Q: What stands out at this site on the target, a DUF2325 domain-containing protein from Paenibacillus?

A: A phenylalanine on a strand, with helices nearby. The structures are models, and every effect on binding comes from calculation rather than experiment.

Q: Here is the target: MKYITIIGGQKKWYKAVTDDLNLELIHDGGEHPKRILGKLKRSKAIFLVLTATSHNATYMCVEYAKELGIPCFKLKGCKSQLRELILQLDH

And here is the starting nanobody, our first template, numbered straight along its chain: QVQLQESGGGLVQPGGSLRLSCAASGDITRFAQMGWYRQSPGKQRELVATIDILGMEIHVYSVKGRFTISRENAKNAWYLQMNSLKPEDTGVYYCHALGSLFRSSWGQGTQVTVSS

Backbone model:
């Protein structure tokens, strides 16, 4: 099963996109960086919602993604951005 | 399978600049993300910078403000402009692309040496 992690925003905003694309969503609000690390290692890709993630949390998640070797993307919060990126990845 | 080839590495003094190029054998608009990684002596390969198909960029903290990633879709290429180079930037630099089925494509690497 393919997992993706989204940090920030609200889970319900992105779940419709991931369900349509048969992906499992791991979601975190971005408030507890150590909790996030355990979630990231299961994922094929990590998406950071810039409008809902602090600068400090963003830097920490990029460093975690670097350490784990997992691709990381930034989102401005738009569901269509997520869908476009995932369609490129899941084809 | 898309093939990637780096160029532009070399020996440079501290404070100097280099521009790395990655040429792809296919249409880079089909990649979700393009990027650069490096492997320093005695360390594992690590992320340096990425740019995605929507134009969003990620840089690791150690290169922020000094390195700039860019792409030219018409030339099927992306670049890493490296300014204010430091000895700790020494390593083999690899271009990377993430495409369909979460597949990674890697170049063969180009050596960057920052030394007096």
């Amino acid at each position: 099963m393919k997992y993706i992690t989204i940090i920030g925003g609200q889970k319900k905003w992105y779940k419709a996109v991931t369900d349509d694309l048969n992906l499992e969503l791991i979601h975190d609000g971005g408030e507890h960086p150590k909790r996030i690390l355990g979630k990231l290692k299961r994922s094929k890709a990590i998406f950071l919602v810039l409008t809902a993630t602090s600068h400090n949390a963003t830097y920490m998640c990029v460093e975690y993604a670097k350490e784990l070797g997992i691709p990381c993307f930034k989102l401005k919060g738009c569901k269509s951005q997520l869908r476009e990126l995932i369609l490129q990845l899941d084809h | 399978q898309v093939q990637l080839q780096e160029s532009g590495g070399g020996l440079v003094q501290p404070g100097g600049s280099l521009r790395l190029s990655c040429a792809a054998s296919g249409d880079i608009t089909r990649f979700a993300q393009m990027g650069w990684y490096r492997q320093s002596p005695g360390k594992q390969r690590e992320l340096v910078a990425t740019i995605d198909i929507l134009g969003m960029e990620i840089h690791v903290y150690s290169v922020k403000g000094r390195f700039t990633i860019s792409r030219e879709n018409a030339k099927n290429a992306w670049y890493l402009q490296m300014n204010s180079l430091k000895p700790e930037d020494t390593g083999v630099y690899y271009c990377h692309a993430l495409g369909s089925l979460f597949r990674s494509s890697w170049g063969q690497g180009t050596q960057v040496t920052v030394s007096s």

The first trial is A32P in the binder's CDR1, where alanine touches target Phe73, Gln88 and Leu89. How is binding affected?

A: Hardly at all, by prediction, so the template stays. Proline keeps Gln88 and Leu89 but leaves Phe73, and binder Thr29 loses its backbone hydrogen bond to Gln88.

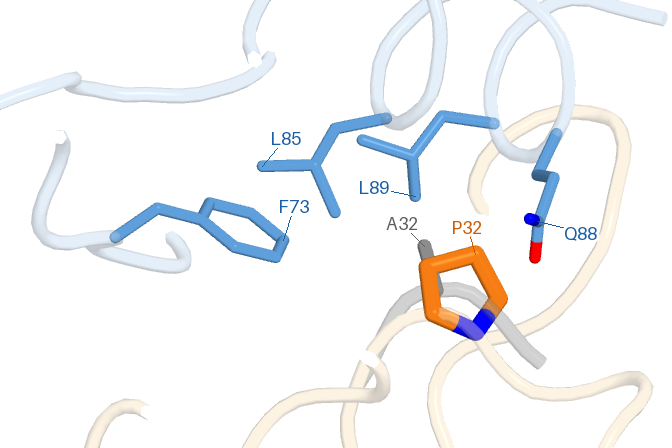
A32P near target Phe73, Gln88 and Leu89, with the old side chain gray, the new one orange and target residues blue. In every panel, a dashed line is a polar contact in that particular model; the text counts only contacts that most of the models share.

Q: Ile58 in CDR2 rests against target Val62, Cys72, Phe73 and Lys74. Should I58R go into affinity maturation?

A: No; predicted binding falls sharply, and no reliable complex emerges. A long, charged side chain probably cannot fit this largely nonpolar patch.

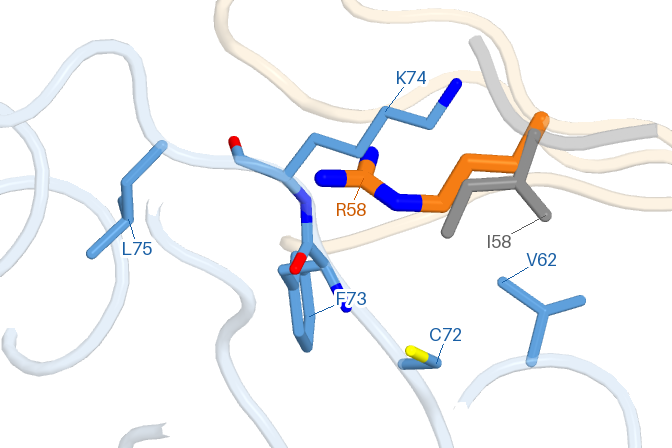
I58R overlaid on the template's pose, beside target Val62, Cys72, Phe73 and Lys74.

Q: Gln33 in CDR1 hydrogen-bonds to the backbone of target Cys72 and lies against Phe73. Does Q33I compromise recognition?

A: Yes, severely in the model, which cannot place the binder with confidence. Isoleucine has no polar group for that bond, a likely cause.

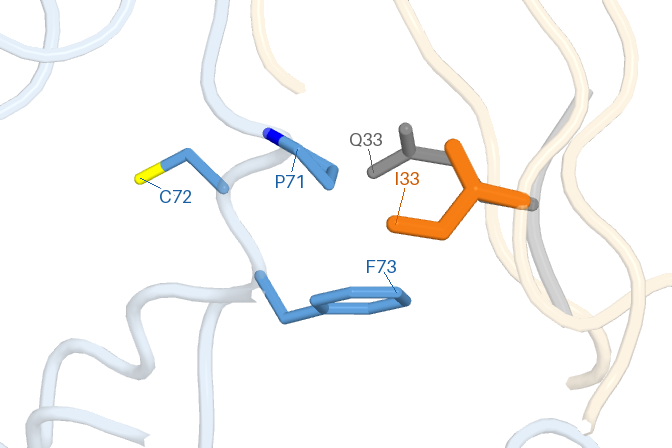
Q33I overlaid on the template's pose, beside target Pro71, Cys72 and Phe73.

Q: Met56 in CDR2 lies along target Lys74 and Lys76. What does M56N do to binding?

A: It is predicted to weaken it. Asparagine bonds to the Lys74 backbone but gives up the packing, and binder Lys64 loses its hydrogen bond to target Tyr59. Methionine probably suits the lysines' hydrocarbon stems better.

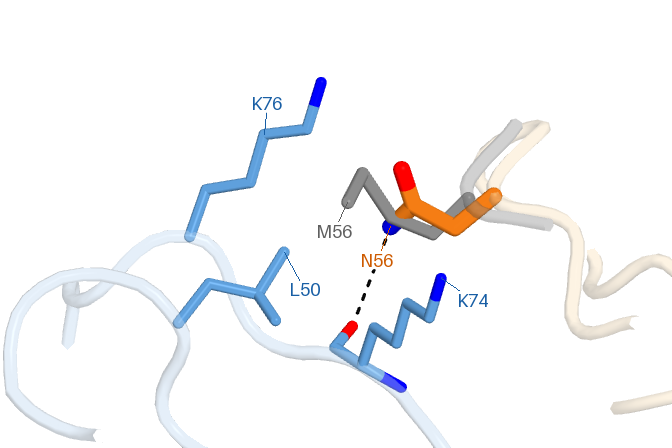
M56N near target Leu50, Lys74 and Lys76.

Q: Back to Gln33, the partner of target Cys72 and Phe73. Does Q33E belong in affinity maturation?

A: No; expected binding drops steeply, with no dependable pose. Glutamate keeps the shape but, like isoleucine, cannot donate a side-chain hydrogen bond, which suggests the amide matters.

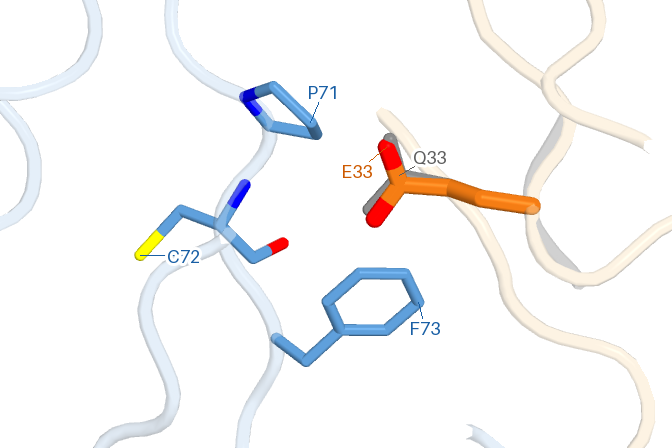
Q33E overlaid on the template's pose, beside target Pro71, Cys72 and Phe73.

Q: Gly99 in CDR3 only grazes target Gln88 and Leu89. Does G99M compromise recognition?

A: Yes, according to the prediction. Methionine's backbone bonds to Gln88 and some packing appears elsewhere, but binder Thr29 loses its Gln88 bond, while Ala32 and Leu98 come off target Phe73. A side chain here may shift the loops.

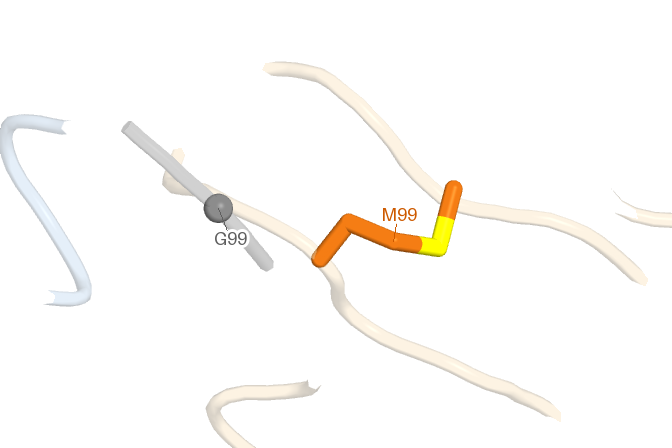
G99M, with no target residue close enough to draw.

Q: Glu57 in CDR2 hydrogen-bonds through its backbone to target Lys74. How does E57T affect binding?

A: Very little in the model, and the template is unchanged. Threonine keeps that bond, presumably because it needs no particular side chain, though binder Thr29 loses its bond to target Gln88.

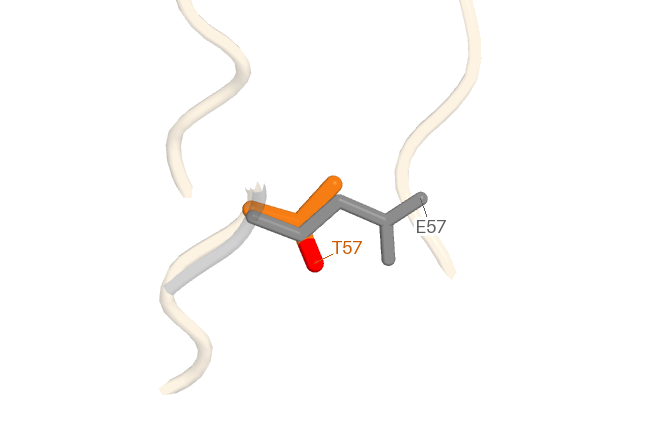
E57T, with no target residue near enough to show.

Q: Leu54 in CDR2 sits on Gln81, Glu84 and Leu85 of a target helix. Should L54F go into affinity maturation?

A: Yes; it is predicted to boost binding and joins the template. Phenylalanine meets the same residues, and binder Ile53 now reaches target Leu85. The broad ring probably covers the helix surface more fully.

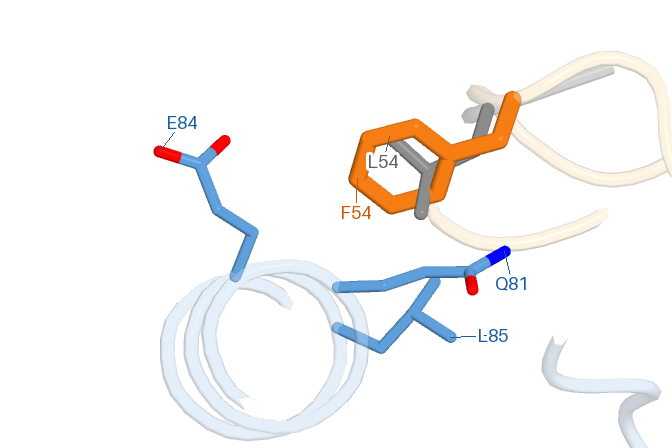
L54F with target Gln81, Glu84 and Leu85.

Q: Ile58 again, against target Val62, Cys72, Phe73 and Lys74. Does I58V compromise recognition?

A: No, computed recognition improves, and valine is carried forward. It lets go of Cys72 and keeps the others. Together with arginine's result, this suggests a tight space suited to a small nonpolar group.

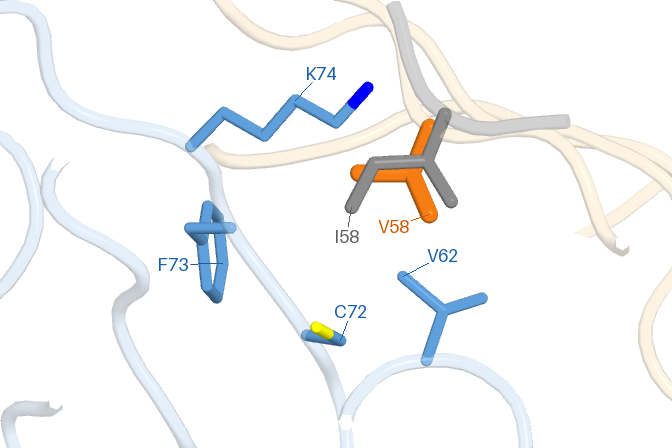
I58V with target Val62, Cys72, Phe73 and Lys74.

Q: Asp52 in CDR2 touches target Phe73. How does binding respond to D52R?

A: Very badly in the prediction, which yields no trustworthy pose. Arginine reverses the charge and adds bulk near target Lys74, and either could be responsible.

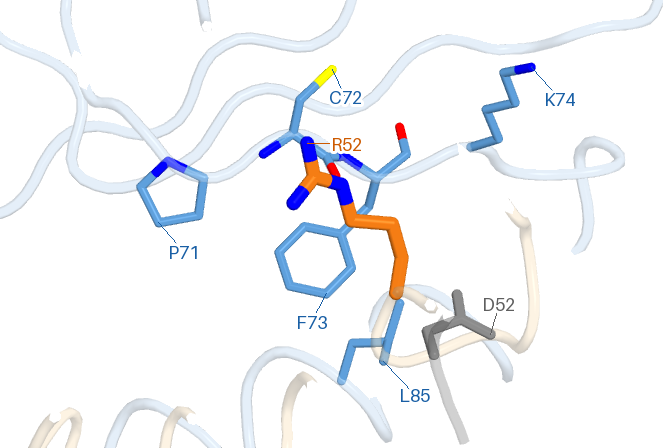
D52R overlaid on the template's pose, beside target Phe73, Lys74 and Leu85.

Q: The template's Phe54 covers target Gln81, Glu84 and Leu85. Should F54I enter affinity maturation?

A: No; modelled binding suffers greatly, and the placement becomes uncertain. Leucine was tolerated, so nonpolar character alone seems insufficient. Isoleucine's branch next to the backbone may fit poorly.

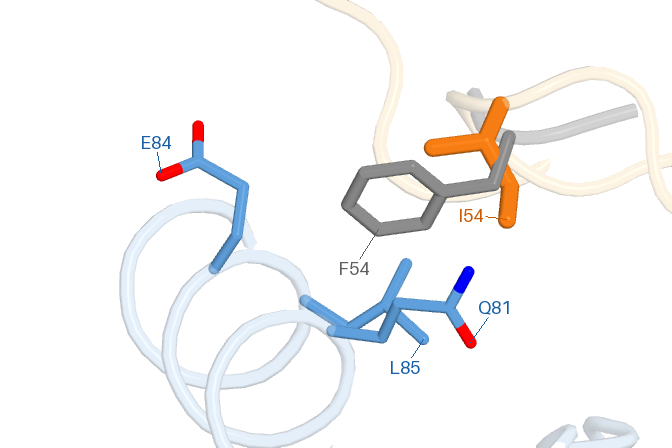
F54I overlaid on the template's pose, beside target Gln81, Glu84 and Leu85.

Q: In the current template, Ala32 touches only target Leu89. Does A32P compromise recognition here?

A: No, predicted recognition improves, so proline is kept. It adds target Gln88, and binder Met56 gains target Leu50, although binder Ile53 leaves Gln88. Proline may steady CDR1. Its earlier neutral result suggests the benefit depends on the changes at 54, 58 or both.

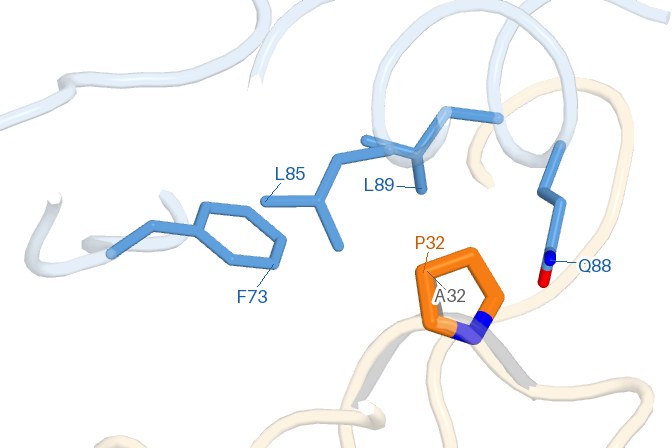
A32P with target Phe73, Leu85, Gln88 and Leu89.

Q: Gly99 still just brushes target Gln88 and Leu89. How does G99A affect binding?

A: Negatively, in the model. Alanine only skims Gln88. Binder Leu101 gains packing, but Phe102 loses both its backbone bond and its packing with target Leu89, and Val60 leaves target Lys66. As with methionine, the loop seems to need glycine's small size or flexibility.

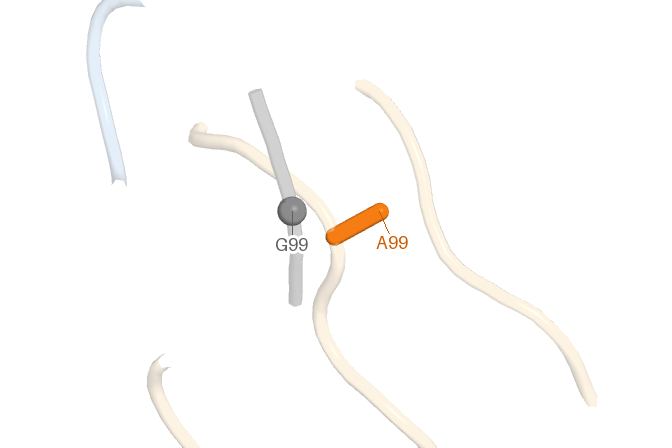
G99A, with no target residue within drawing range.

Q: Ile53 in CDR2 leans on target Leu85. Is I53L one for affinity maturation?

A: Optional; predicted binding is about the same, so isoleucine stays. Leucine keeps Leu85 and adds Gln88, but either shape apparently serves.

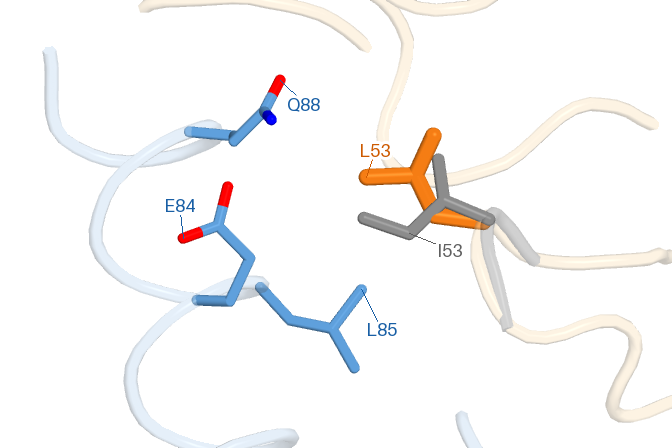
I53L with target Glu84, Leu85 and Gln88.

Q: Phe102 in CDR3 nestles against target Lys44 and Leu89, and bonds to Leu89 backbone to backbone. Does F102L compromise recognition?

A: Yes, heavily, by prediction. Leucine touches both residues, but the backbone bond disappears. The larger ring may hold the loop where that bond can form.

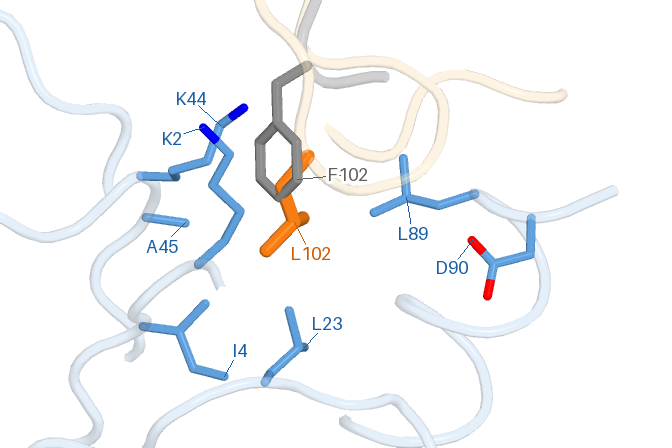
F102L with target residues including Lys44, Leu89 and Asp90.

Q: Asp52 remains against target Phe73. What does D52N do to binding?

A: Predicted binding falls sharply, without a convincing pose. Asparagine is nearly the same size, so this and arginine both point to a need for the carboxylate. The Phe73 contact alone does not explain why.

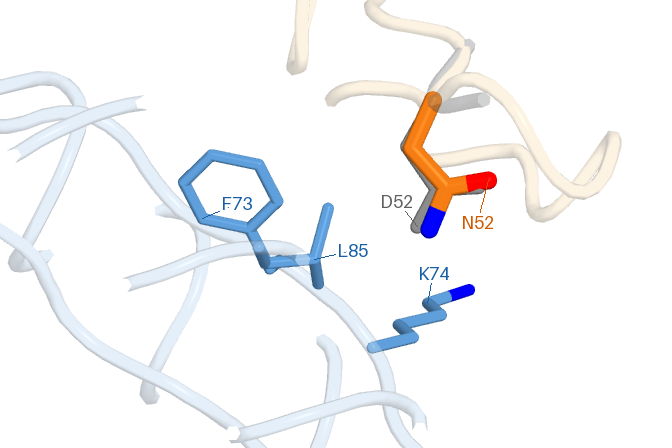
D52N overlaid on the template's pose, beside target Phe73, Lys74 and Leu85.

Q: Which design comes out best?

A: The one carrying L54F, I58V and A32P. It is predicted to bind far better than the starting nanobody, though the modelled interface is only moderately certain.

Its sequence is: QVQLQESGGGLVQPGGSLRLSCAASGDITRFPQMGWYRQSPGKQRELVATIDIFGMEVHVYSVKGRFTISRENAKNAWYLQMNSLKPEDTGVYYCHALGSLFRSSWGQGTQVTVSS

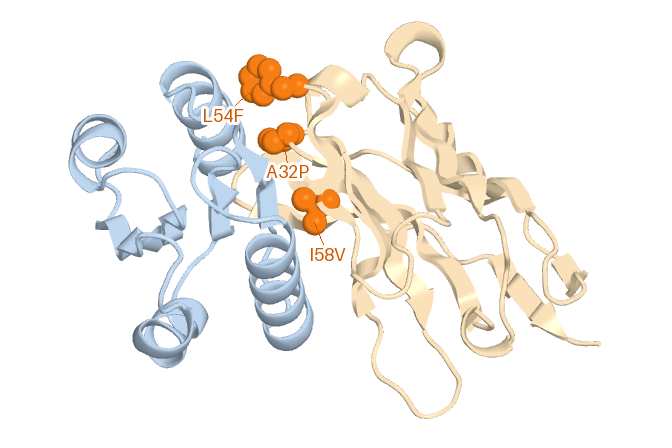
The final complex, with the target pale blue, the binder pale orange and the side chains that differ from the start as orange spheres.

Q: What does this target want from a binder?

A: Around target Phe73, the predictions favor a hydrogen-bonding amide at binder position 33, aspartate at 52, a small nonpolar valine at 58 and methionine at 56 along the lysines. On the helix running from target Gln81 to Leu89, they favor phenylalanine at 54 and, in the improved template, proline at 32. In CDR3 they favor glycine at 99 and phenylalanine at 102, with its backbone bonded to target Leu89. Positions 53 and 57 each tolerate the alternative tried.

They argue against arginine at 52 or 58, isoleucine at 33 or 54, asparagine at 56, leucine at 102 and added bulk at 99. Even lookalike swaps, glutamate at 33 or asparagine at 52, are predicted to be very costly.